A minibinder for a transporter-associated domain protein: design rounds

The target is the transporter-associated domain-containing protein from Megamonas funiformis, and the binder is a minibinder of 86 residues.

Target sequence: MPSIDDEDEDPQIIERQDGTWLVDGLISIEEFKEKFDIEELPEEDRDHFHTLGGFVVSYLGHIPTASEHFVWDEFRFEVVDMDRVRVDKILITRIPAPEEPLE

Starting binder sequence: NNYERRLRKLFKFIEMAGYFLGKKIAKKIRKKVEAKVGESIADLALLAKELIKDAVEEKDKKGELSDDDKVYLKAIMRQILDLIDQ

Predicted structure:
Amino acid sequence: MPSIDDEDEDPQIIERQDGTWLVDGLISIEEFKEKFDIEELPEEDRDHFHTLGGFVVSYLGHIPTASEHFVWDEFRFEVVDMDRVRVDKILITRIPAPEEPLE
Amino acid sequence: NNYERRLRKLFKFIEMAGYFLGKKIAKKIRKKVEAKVGESIADLALLAKELIKDAVEEKDKKGELSDDDKVYLKAIMRQILDLIDQ
Repeated sequence: MPSIDDEDEDPQIIERQDGTWLVDGLISIEEFKEKFDIEELPEEDRDHFHTLGGFVVSYLGHIPTASEHFVWDEFRFEVVDMDRVRVDKILITRIPAPEEPLE
Repeated sequence: NNYERRLRKLFKFIEMAGYFLGKKIAKKIRKKVEAKVGESIADLALLAKELIKDAVEEKDKKGELSDDDKVYLKAIMRQILDLIDQ
């Protein structure tokens, strides 16, 4: 089993049946941004995070607890699971925009 | 006893944090912790110490924190300072 393709057997993004996404906190920021068509996250020029978990901690300014959430742009980020100090799983929800999608 | 052991680890952590984040920050935190120590502060310091220990013992890091580890450590230090200033 841990042979040729074992690295990607642990999927870093799982789409749930309700259309939300369960994302591993260790996913690279580049991969996360590519998946969700994000050009730039806040705090990128103030902190040098390279994982989604690092971004979450940078944005909140503290070590979160499970169920803690915030909203940025059209996305809701909820911490689902912690591995000691590190953010392990984040639930991503795209918030329906009341404005036109051209923005 | 368990409390006293956690306090000793807290002060050792503060000295280690000076190595990675800067001695001025560590000295400020040490003085405030000596004036007010609670279980929440000791718990946060233990988490930071484990983060630093894991990073230092990792062979490929040459005793340096990764950029993400620094973000986590900064967040813990900020929480400790907030608790002290309440």

Structures and outcomes alike are computed, not measured: a model generates each interface, and its predicted binding is then scored.

Round one makes three changes to the starting design: L47Y, D68Y and Y72D. The result scores far below the working design, so none is carried forward. L47 is on the binder's third helix and only grazes the target's R84 and V85. The other two are on the fourth helix. D68 contacts the target's F49, H50 and T51, with hydrogen bonds to T51 and to the backbone of H50 and T51. Y72 lies against G53, V57, V85 and R86 and hydrogen-bonds to the backbone of V87. With the changes, the model no longer places the binder dependably. One likely factor is that D72 is too small and too charged to replace an aromatic ring beside V57 and V85, though the three changes can't be separated.

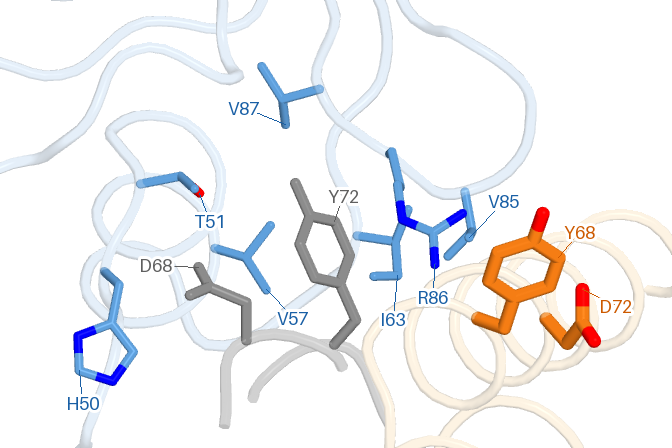
Y72D and D68Y, laid onto the earlier design's pose, with the old side chains in gray, the new ones in orange and the target's H50, T51, V57, I63, V85, R86 and V87 in blue. Here and below, any dashes link polar atoms that lie close in one sampled model; the text follows the consensus of the predictions, so the two can differ.

Round two combines Y72D with I76L and R78Q, all on helix 4. The modelled interface deteriorates severely, and the working design stays as it was. I76 sits one helical turn after Y72 and packs against the target's I63 and V85, while R78 rests on G61. None of the three replacements has a trustworthy placement. I76L swaps one greasy side chain for another of the same size, so the loss of the tyrosine ring looks like the more probable cause, but that remains an inference.

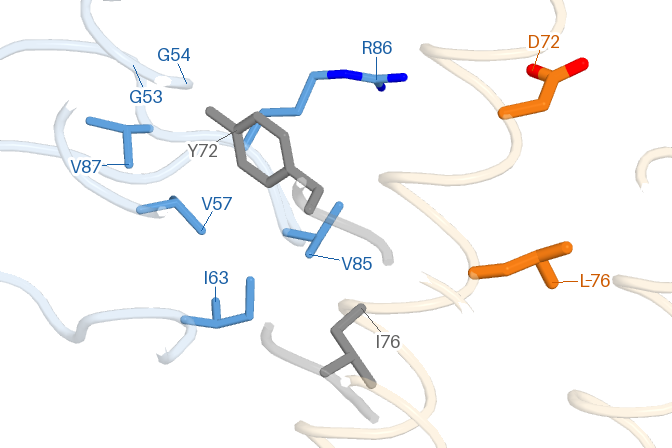
Y72D and I76L, laid onto the earlier design's pose, near the target's G53, G54, V57, I63, V85, R86 and V87.

Round three tries Y72E and Q79V together, and the predicted loss is again large. Q79, near the end of the stretch of helix 4 that faces the target, packs on H62 and I63 and its side chain hydrogen-bonds to the backbone of I63. Valine has no polar group to make that bond, and glutamate puts a charge where the tyrosine ring met V57 and V85. Either could contribute; the model gives no reliable pose from which to choose.

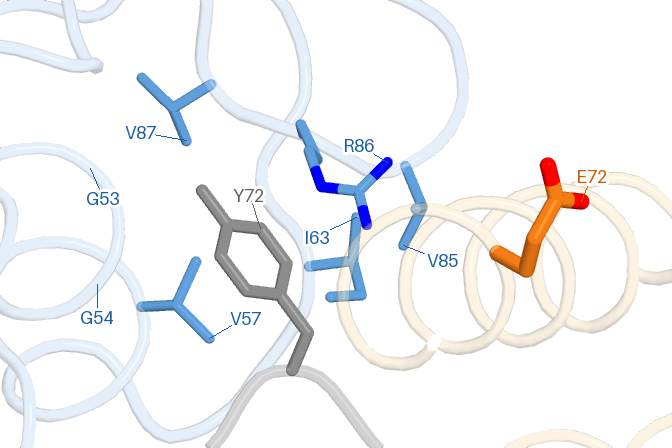
Y72E, laid onto the earlier design's pose, with the target's G53, G54, V57, I63, V85, R86 and V87.

Round four pairs V71D with Y72F. This variant scores far below the working design too. V71 packs on the target's D47, F49, V57 and S58, next door to the Y72 contacts. An aspartate there would bring a negative charge close to D47, which is also negative, and that probably hurts. Y72F keeps the ring but loses the hydroxyl, and with it the hydrogen bond to the V87 backbone. The binder's position is again uncertain, so the share of each change is unknown.

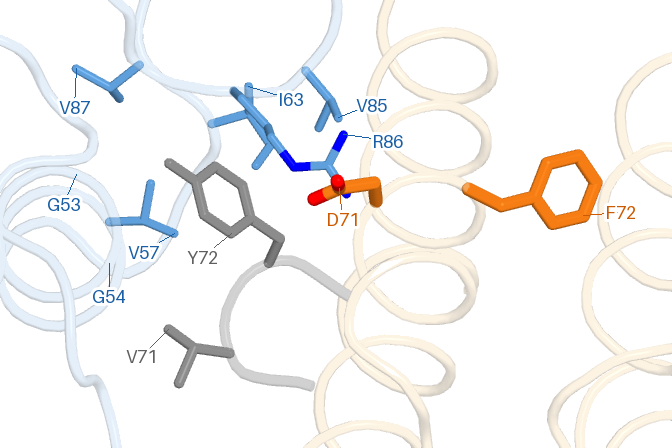
Y72F and V71D, laid onto the earlier design's pose, with the target's G53, G54, V57, I63, V85, R86 and V87.

Round five changes L47D and D68R, with a large predicted loss. L47 has little contact to give up, whereas D68 has its packing and hydrogen bonds at F49, H50 and T51. Arginine is much longer than aspartate and carries the opposite charge, so it is unlikely to reproduce those bonds. No dependable arrangement emerges for either new residue.

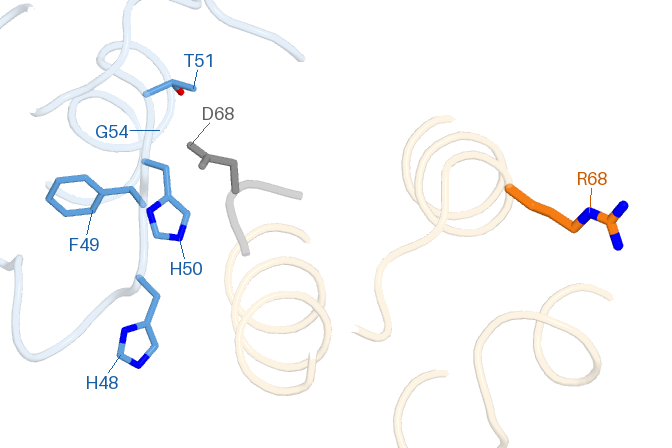
D68R, laid onto the earlier design's pose, with the target's H48, F49, H50, T51 and G54.

Round six brings L47K, D67E and D68S. The modelled interface is much worse, and all three are dropped. D67, at the start of helix 4, packs on H48 and H50 and hydrogen-bonds to H50. D67E keeps the charge but lengthens the side chain; D68S keeps a small polar group but removes the charge. Even these milder substitutions, taken together, leave the model without a settled interface, which hints that this corner is sensitive to both length and charge.

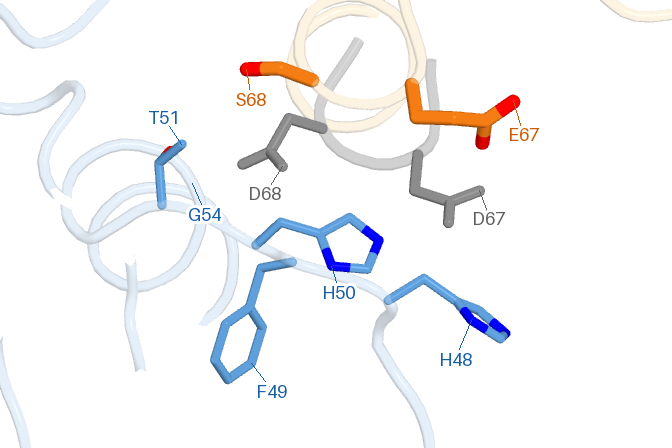
D68S and D67E beside the target's H48, F49, H50, T51 and G54.

Round seven swaps in glutamate three times: K61E, D68E and D69E. It scores far below the working design. K61, on helix 3, has no lasting contact with the target, while D69 forms a salt bridge with R86. At 68 and 69 the charge is unchanged and only the length grows, so the extra reach may be what disturbs the fit. K61E reverses a charge away from the contacts, and its part can't be ruled out.

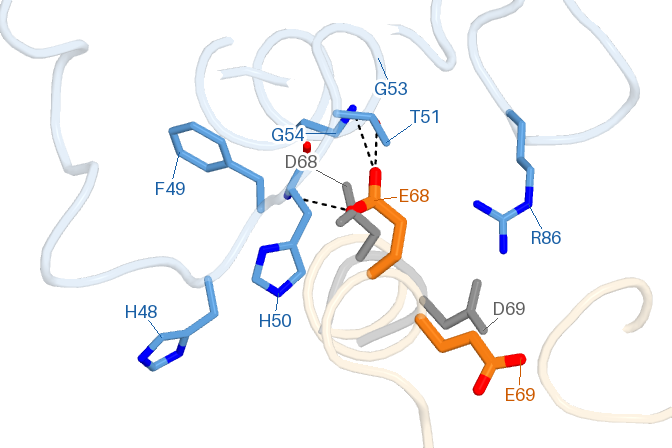
D68E and D69E near the target's H48, F49, H50, T51, G53, G54 and R86.

Round eight tests D68Y, V71F and R78A, all on helix 4. The predicted loss is large once more. Tyrosine at 68 and phenylalanine at 71 are both much bulkier than the residues they replace, and probably don't fit where D68 met H50 and T51 and V71 met V57 and S58. R78A gives up a modest contact with G61. The pose is too uncertain to say more.

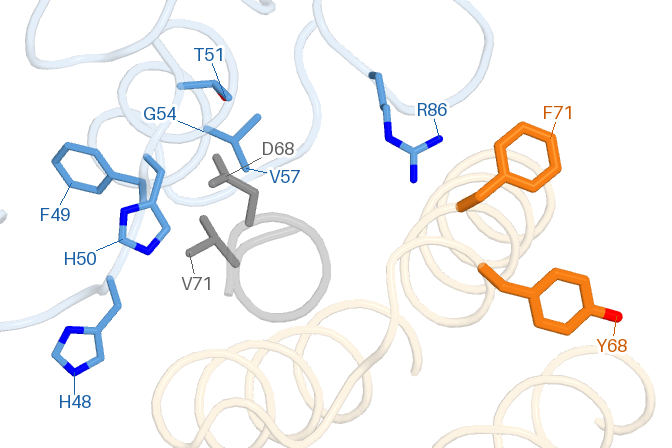
D68Y and V71F, laid onto the earlier design's pose, with the target's H48, F49, H50, T51, G54, V57 and R86.

Round nine makes the changes E4M, F13Y and Q79N. It scores far above the working design, and all three are carried forward. E4 and F13 are on helix 1 and touch nothing on the target, before or after. N79 still packs on H62 and still hydrogen-bonds to the backbone of I63, but no longer packs on I63 itself. The larger shift is elsewhere: helix 1 now takes part, with M16 packing on I63 and V85 and Y19 on R84. In exchange, E50 loses its salt bridge with R84, L51 leaves V85, and Y72 loses G53. The contacts show a rearranged interface but not which change produces it.

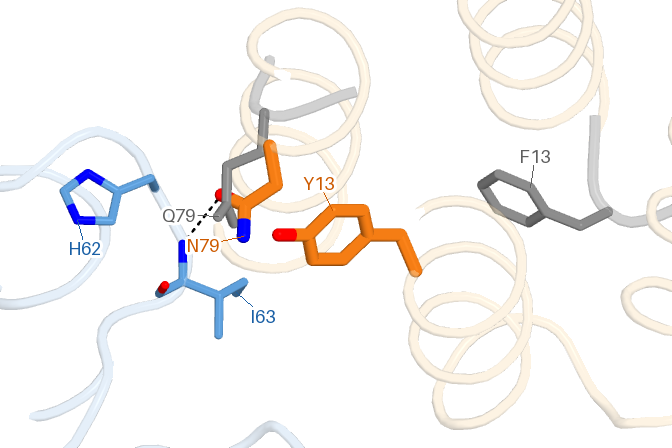
Q79N and F13Y, with the target's H62 and I63.

Round ten applies M16D, A75Q and R78T to this new working design. The modelled interface deteriorates severely. D16 keeps V85 but loses I63, as expected when a greasy side chain becomes a charged one. A75, a small residue on helix 4 resting on H62 and I63, becomes a longer glutamine that packs on V57 and G61 instead. V71 loses its own contact with V57, T78 no longer touches G61, and Y72 picks up I63. The three changes remain entangled.

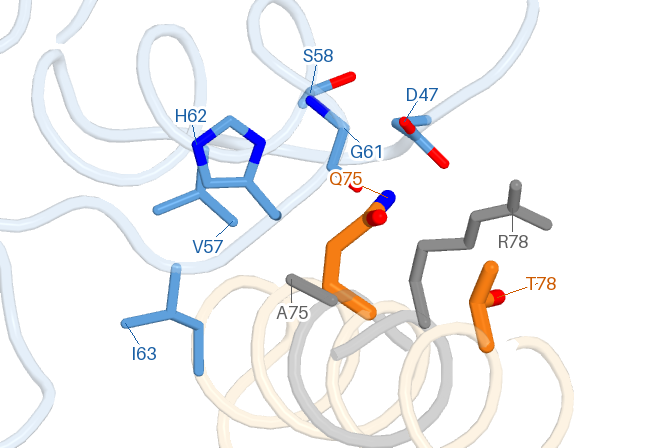
A75Q and R78T, with the target's D47, V57, S58, G61, H62 and I63.

Round eleven changes V71I and Y72M, and scores far below the working design. I71 keeps D47, F49, V57 and S58, losing only G54. M72 still packs on V57 and gains I63, but loses V85, R86 and the bond to the V87 backbone, since methionine has no hydroxyl to make it. D68, though unchanged, also loses its packing on T51 and its bond to that residue's backbone. Most of the visible damage is at 72, which makes Y72M the likelier cause.

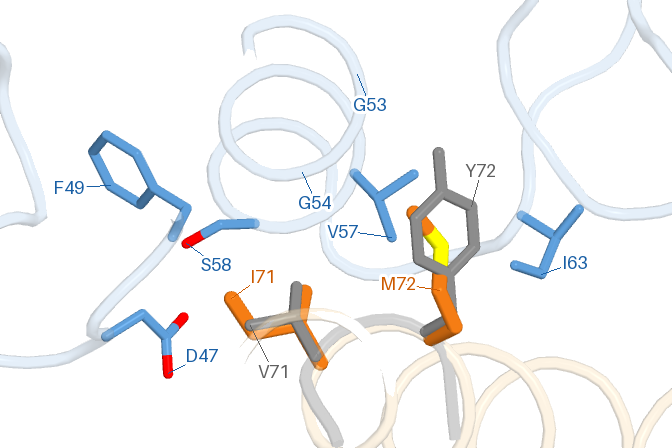
V71I and Y72M, with the target's D47, F49, G53, G54, V57, S58 and I63.

Round twelve combines D68Y, V71S and A75M, for another large predicted loss. Serine at 71 is smaller and more polar than valine, a poor match for F49 and V57, while methionine at 75 is far larger than the alanine beside H62 and I63. The model finds no reliable placement, and the blame can't be divided among the three.

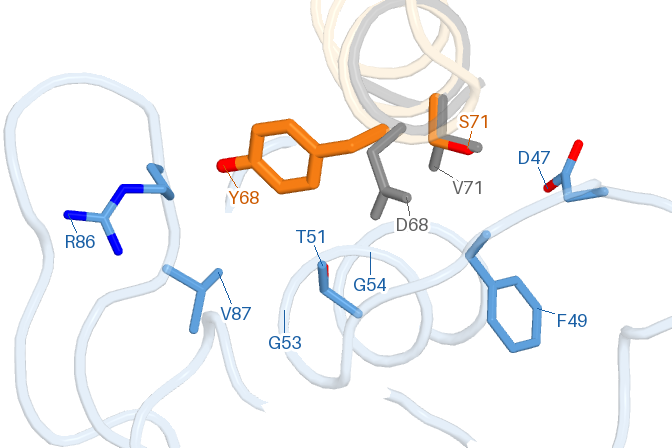
D68Y and V71S, laid onto the earlier design's pose, with the target's D47, F49, T51, G53, G54, R86 and V87.

Round thirteen makes Y19E and R78N. The modelled interface improves, plainly though less dramatically than in round nine, and both changes join the working design. Y19, on helix 1, packs on R84 and V85; E19 keeps V85 and forms a salt bridge with R84, opposite charges meeting. On helix 4, R78 had only a faint contact with G61, and N78 now hydrogen-bonds to that residue's backbone. Both changes add a polar contact, so the gain can't be assigned to either.

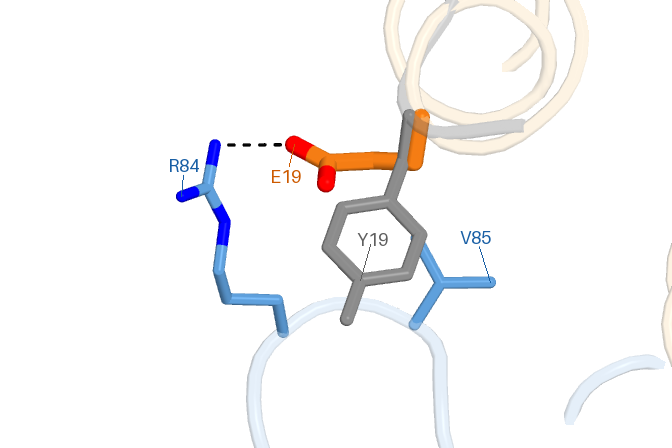
Y19E beside the target's R84 and V85.

Round fourteen tries E19L and K74L, and scores far below the working design. L19 still packs on R84 and V85 but can't form the salt bridge. K74, on helix 4, had a salt bridge with D47, and L74 has no lasting contact at all. D68 also loses F49, and V71 loses D47. Two charge pairs vanish at once, which plausibly explains much of the loss.

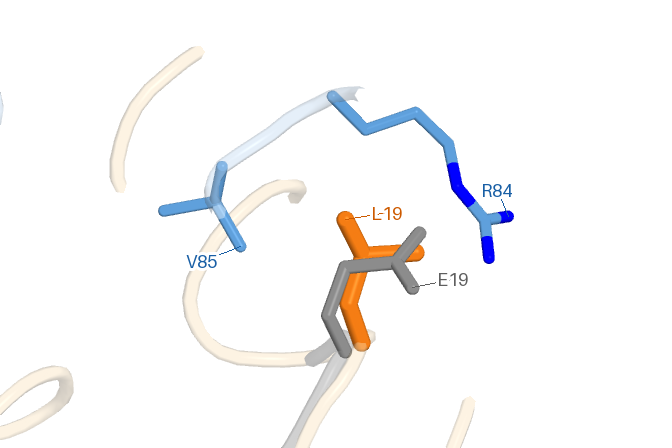
E19L beside the target's R84 and V85.

Round fifteen changes Y72R and A75P, with a large predicted loss. Arginine replaces an aromatic ring with a positive charge close to the target's own R86, and proline tends to break or kink a helix in its middle. Either is a plausible problem, and the model no longer yields a confident interface.

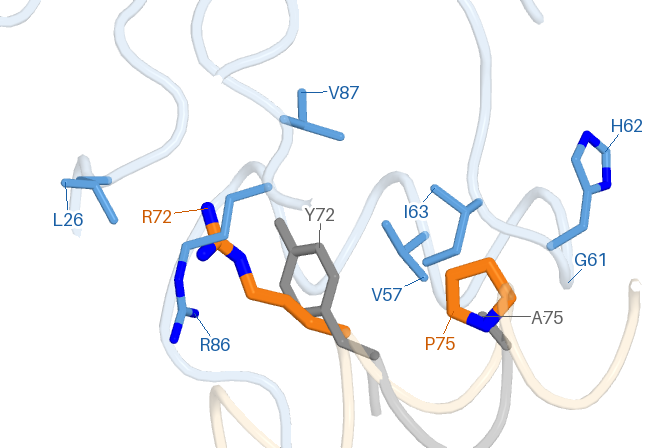
Y72R and A75P, laid onto the earlier design's pose, with the target's L26, V57, G61, H62, I63, R86 and V87.

Round sixteen brings E19Q, F20T and N78Q, and the modelled interface becomes much worse. Neutral Q19 has no salt bridge with R84 and loses V85. F20, its neighbor on helix 1, packs on V85 and R86, but the smaller T20 hardly reaches R86. Q78 loses the bond to the G61 backbone. All three sites weaken together, so none can be singled out.

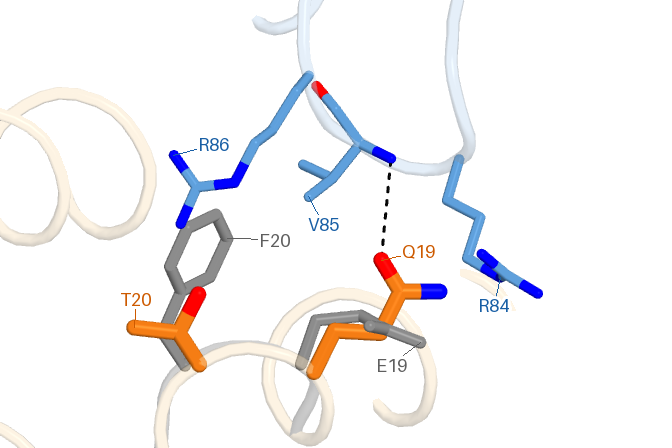
E19Q and F20T, with the target's R84, V85 and R86.

Round seventeen pairs F20R with V71A, and again the result is far below the working design. F20R puts a positive charge near R86, where like charges would repel. V71A trims a side chain that fills space against F49, G54, V57 and S58. No trustworthy pose remains, so the two effects can't be weighed.

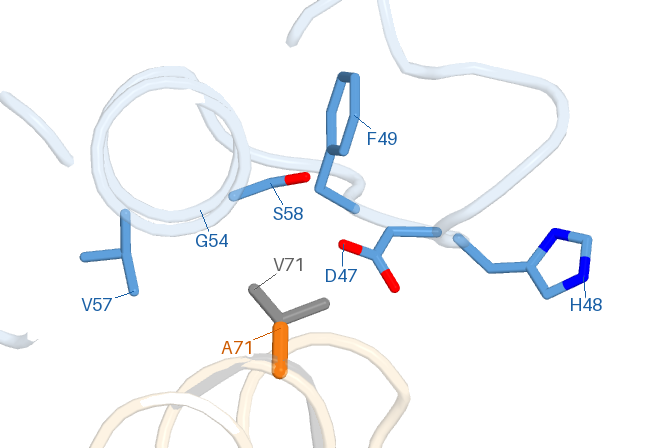
V71A, laid onto the earlier design's pose, with the target's D47, H48, F49, G54, V57 and S58.

Round eighteen makes L10I, E19Y and N79Q. It scores level with the working design, which is kept. L10 has no target contact either way. Y19 trades the salt bridge for packing on R84, V85 and R86, and Q79 holds the same contacts as N79. Y72 gains I63, while V71 loses G54, A75 loses I63 and N78 loses its bond to G61. Gains and losses seem to balance.

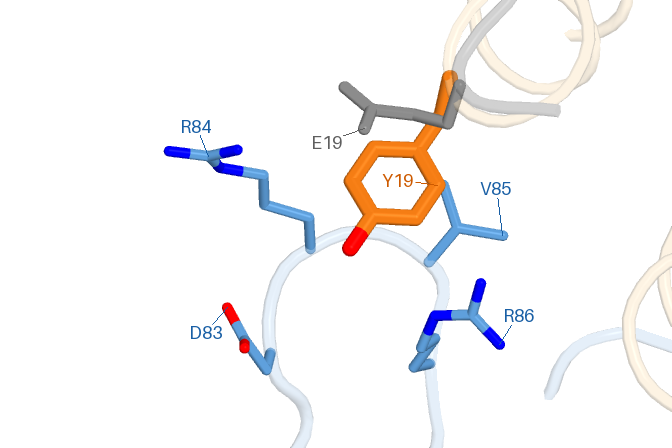
E19Y, with the target's D83, R84, V85 and R86.

Final binder sequence: NNYMRRLRKLFKYIEMAGEFLGKKIAKKIRKKVEAKVGESIADLALLAKELIKDAVEEKDKKGELSDDDKVYLKAIMNNILDLIDQ

The best design overall is the one from round thirteen. It carries E4M, F13Y, Y19E, R78N and Q79N, and is predicted to bind far better than the start.

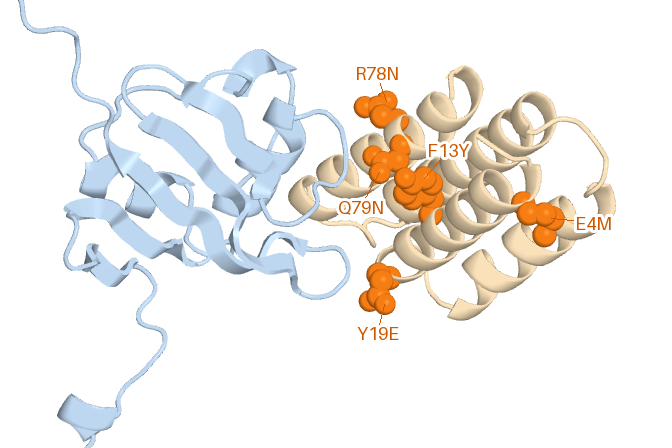
The whole final complex, with the target in pale blue, the binder in pale orange and the side chains that differ from the start as orange spheres.

What this target wants, as far as the predictions go, is a fourth helix that keeps its pattern. They favor aspartate at 68, where tyrosine, arginine, serine and glutamate all appear in failing variants, and tyrosine at 72, where its ring and its hydroxyl both have contacts and D, E, F, M and R all fare badly. Position 71 favors a valine-sized greasy residue: smaller, larger and charged ones all lose, and even isoleucine does, though alongside Y72M. Position 75 favors a small residue, with glutamine, methionine and proline to be avoided. Acids at 67 and 69 and a lysine at 74 suit H50, R86 and D47 respectively.

Helix 1 adds a second contact surface. Greasy side chains at 16 and 20 suit I63, V85 and the flat of R86, and charge there is best avoided. Position 19 is more tolerant: glutamate and tyrosine both appear in strong designs, while leucine and glutamine appear in weak ones. At 79, asparagine and glutamine both keep the bond to the I63 backbone, and valine can't. Asparagine at 78 may help through G61, but round eighteen holds level without that bond.

Every round changes at least two residues, so these are patterns across combinations, not proven effects of single changes.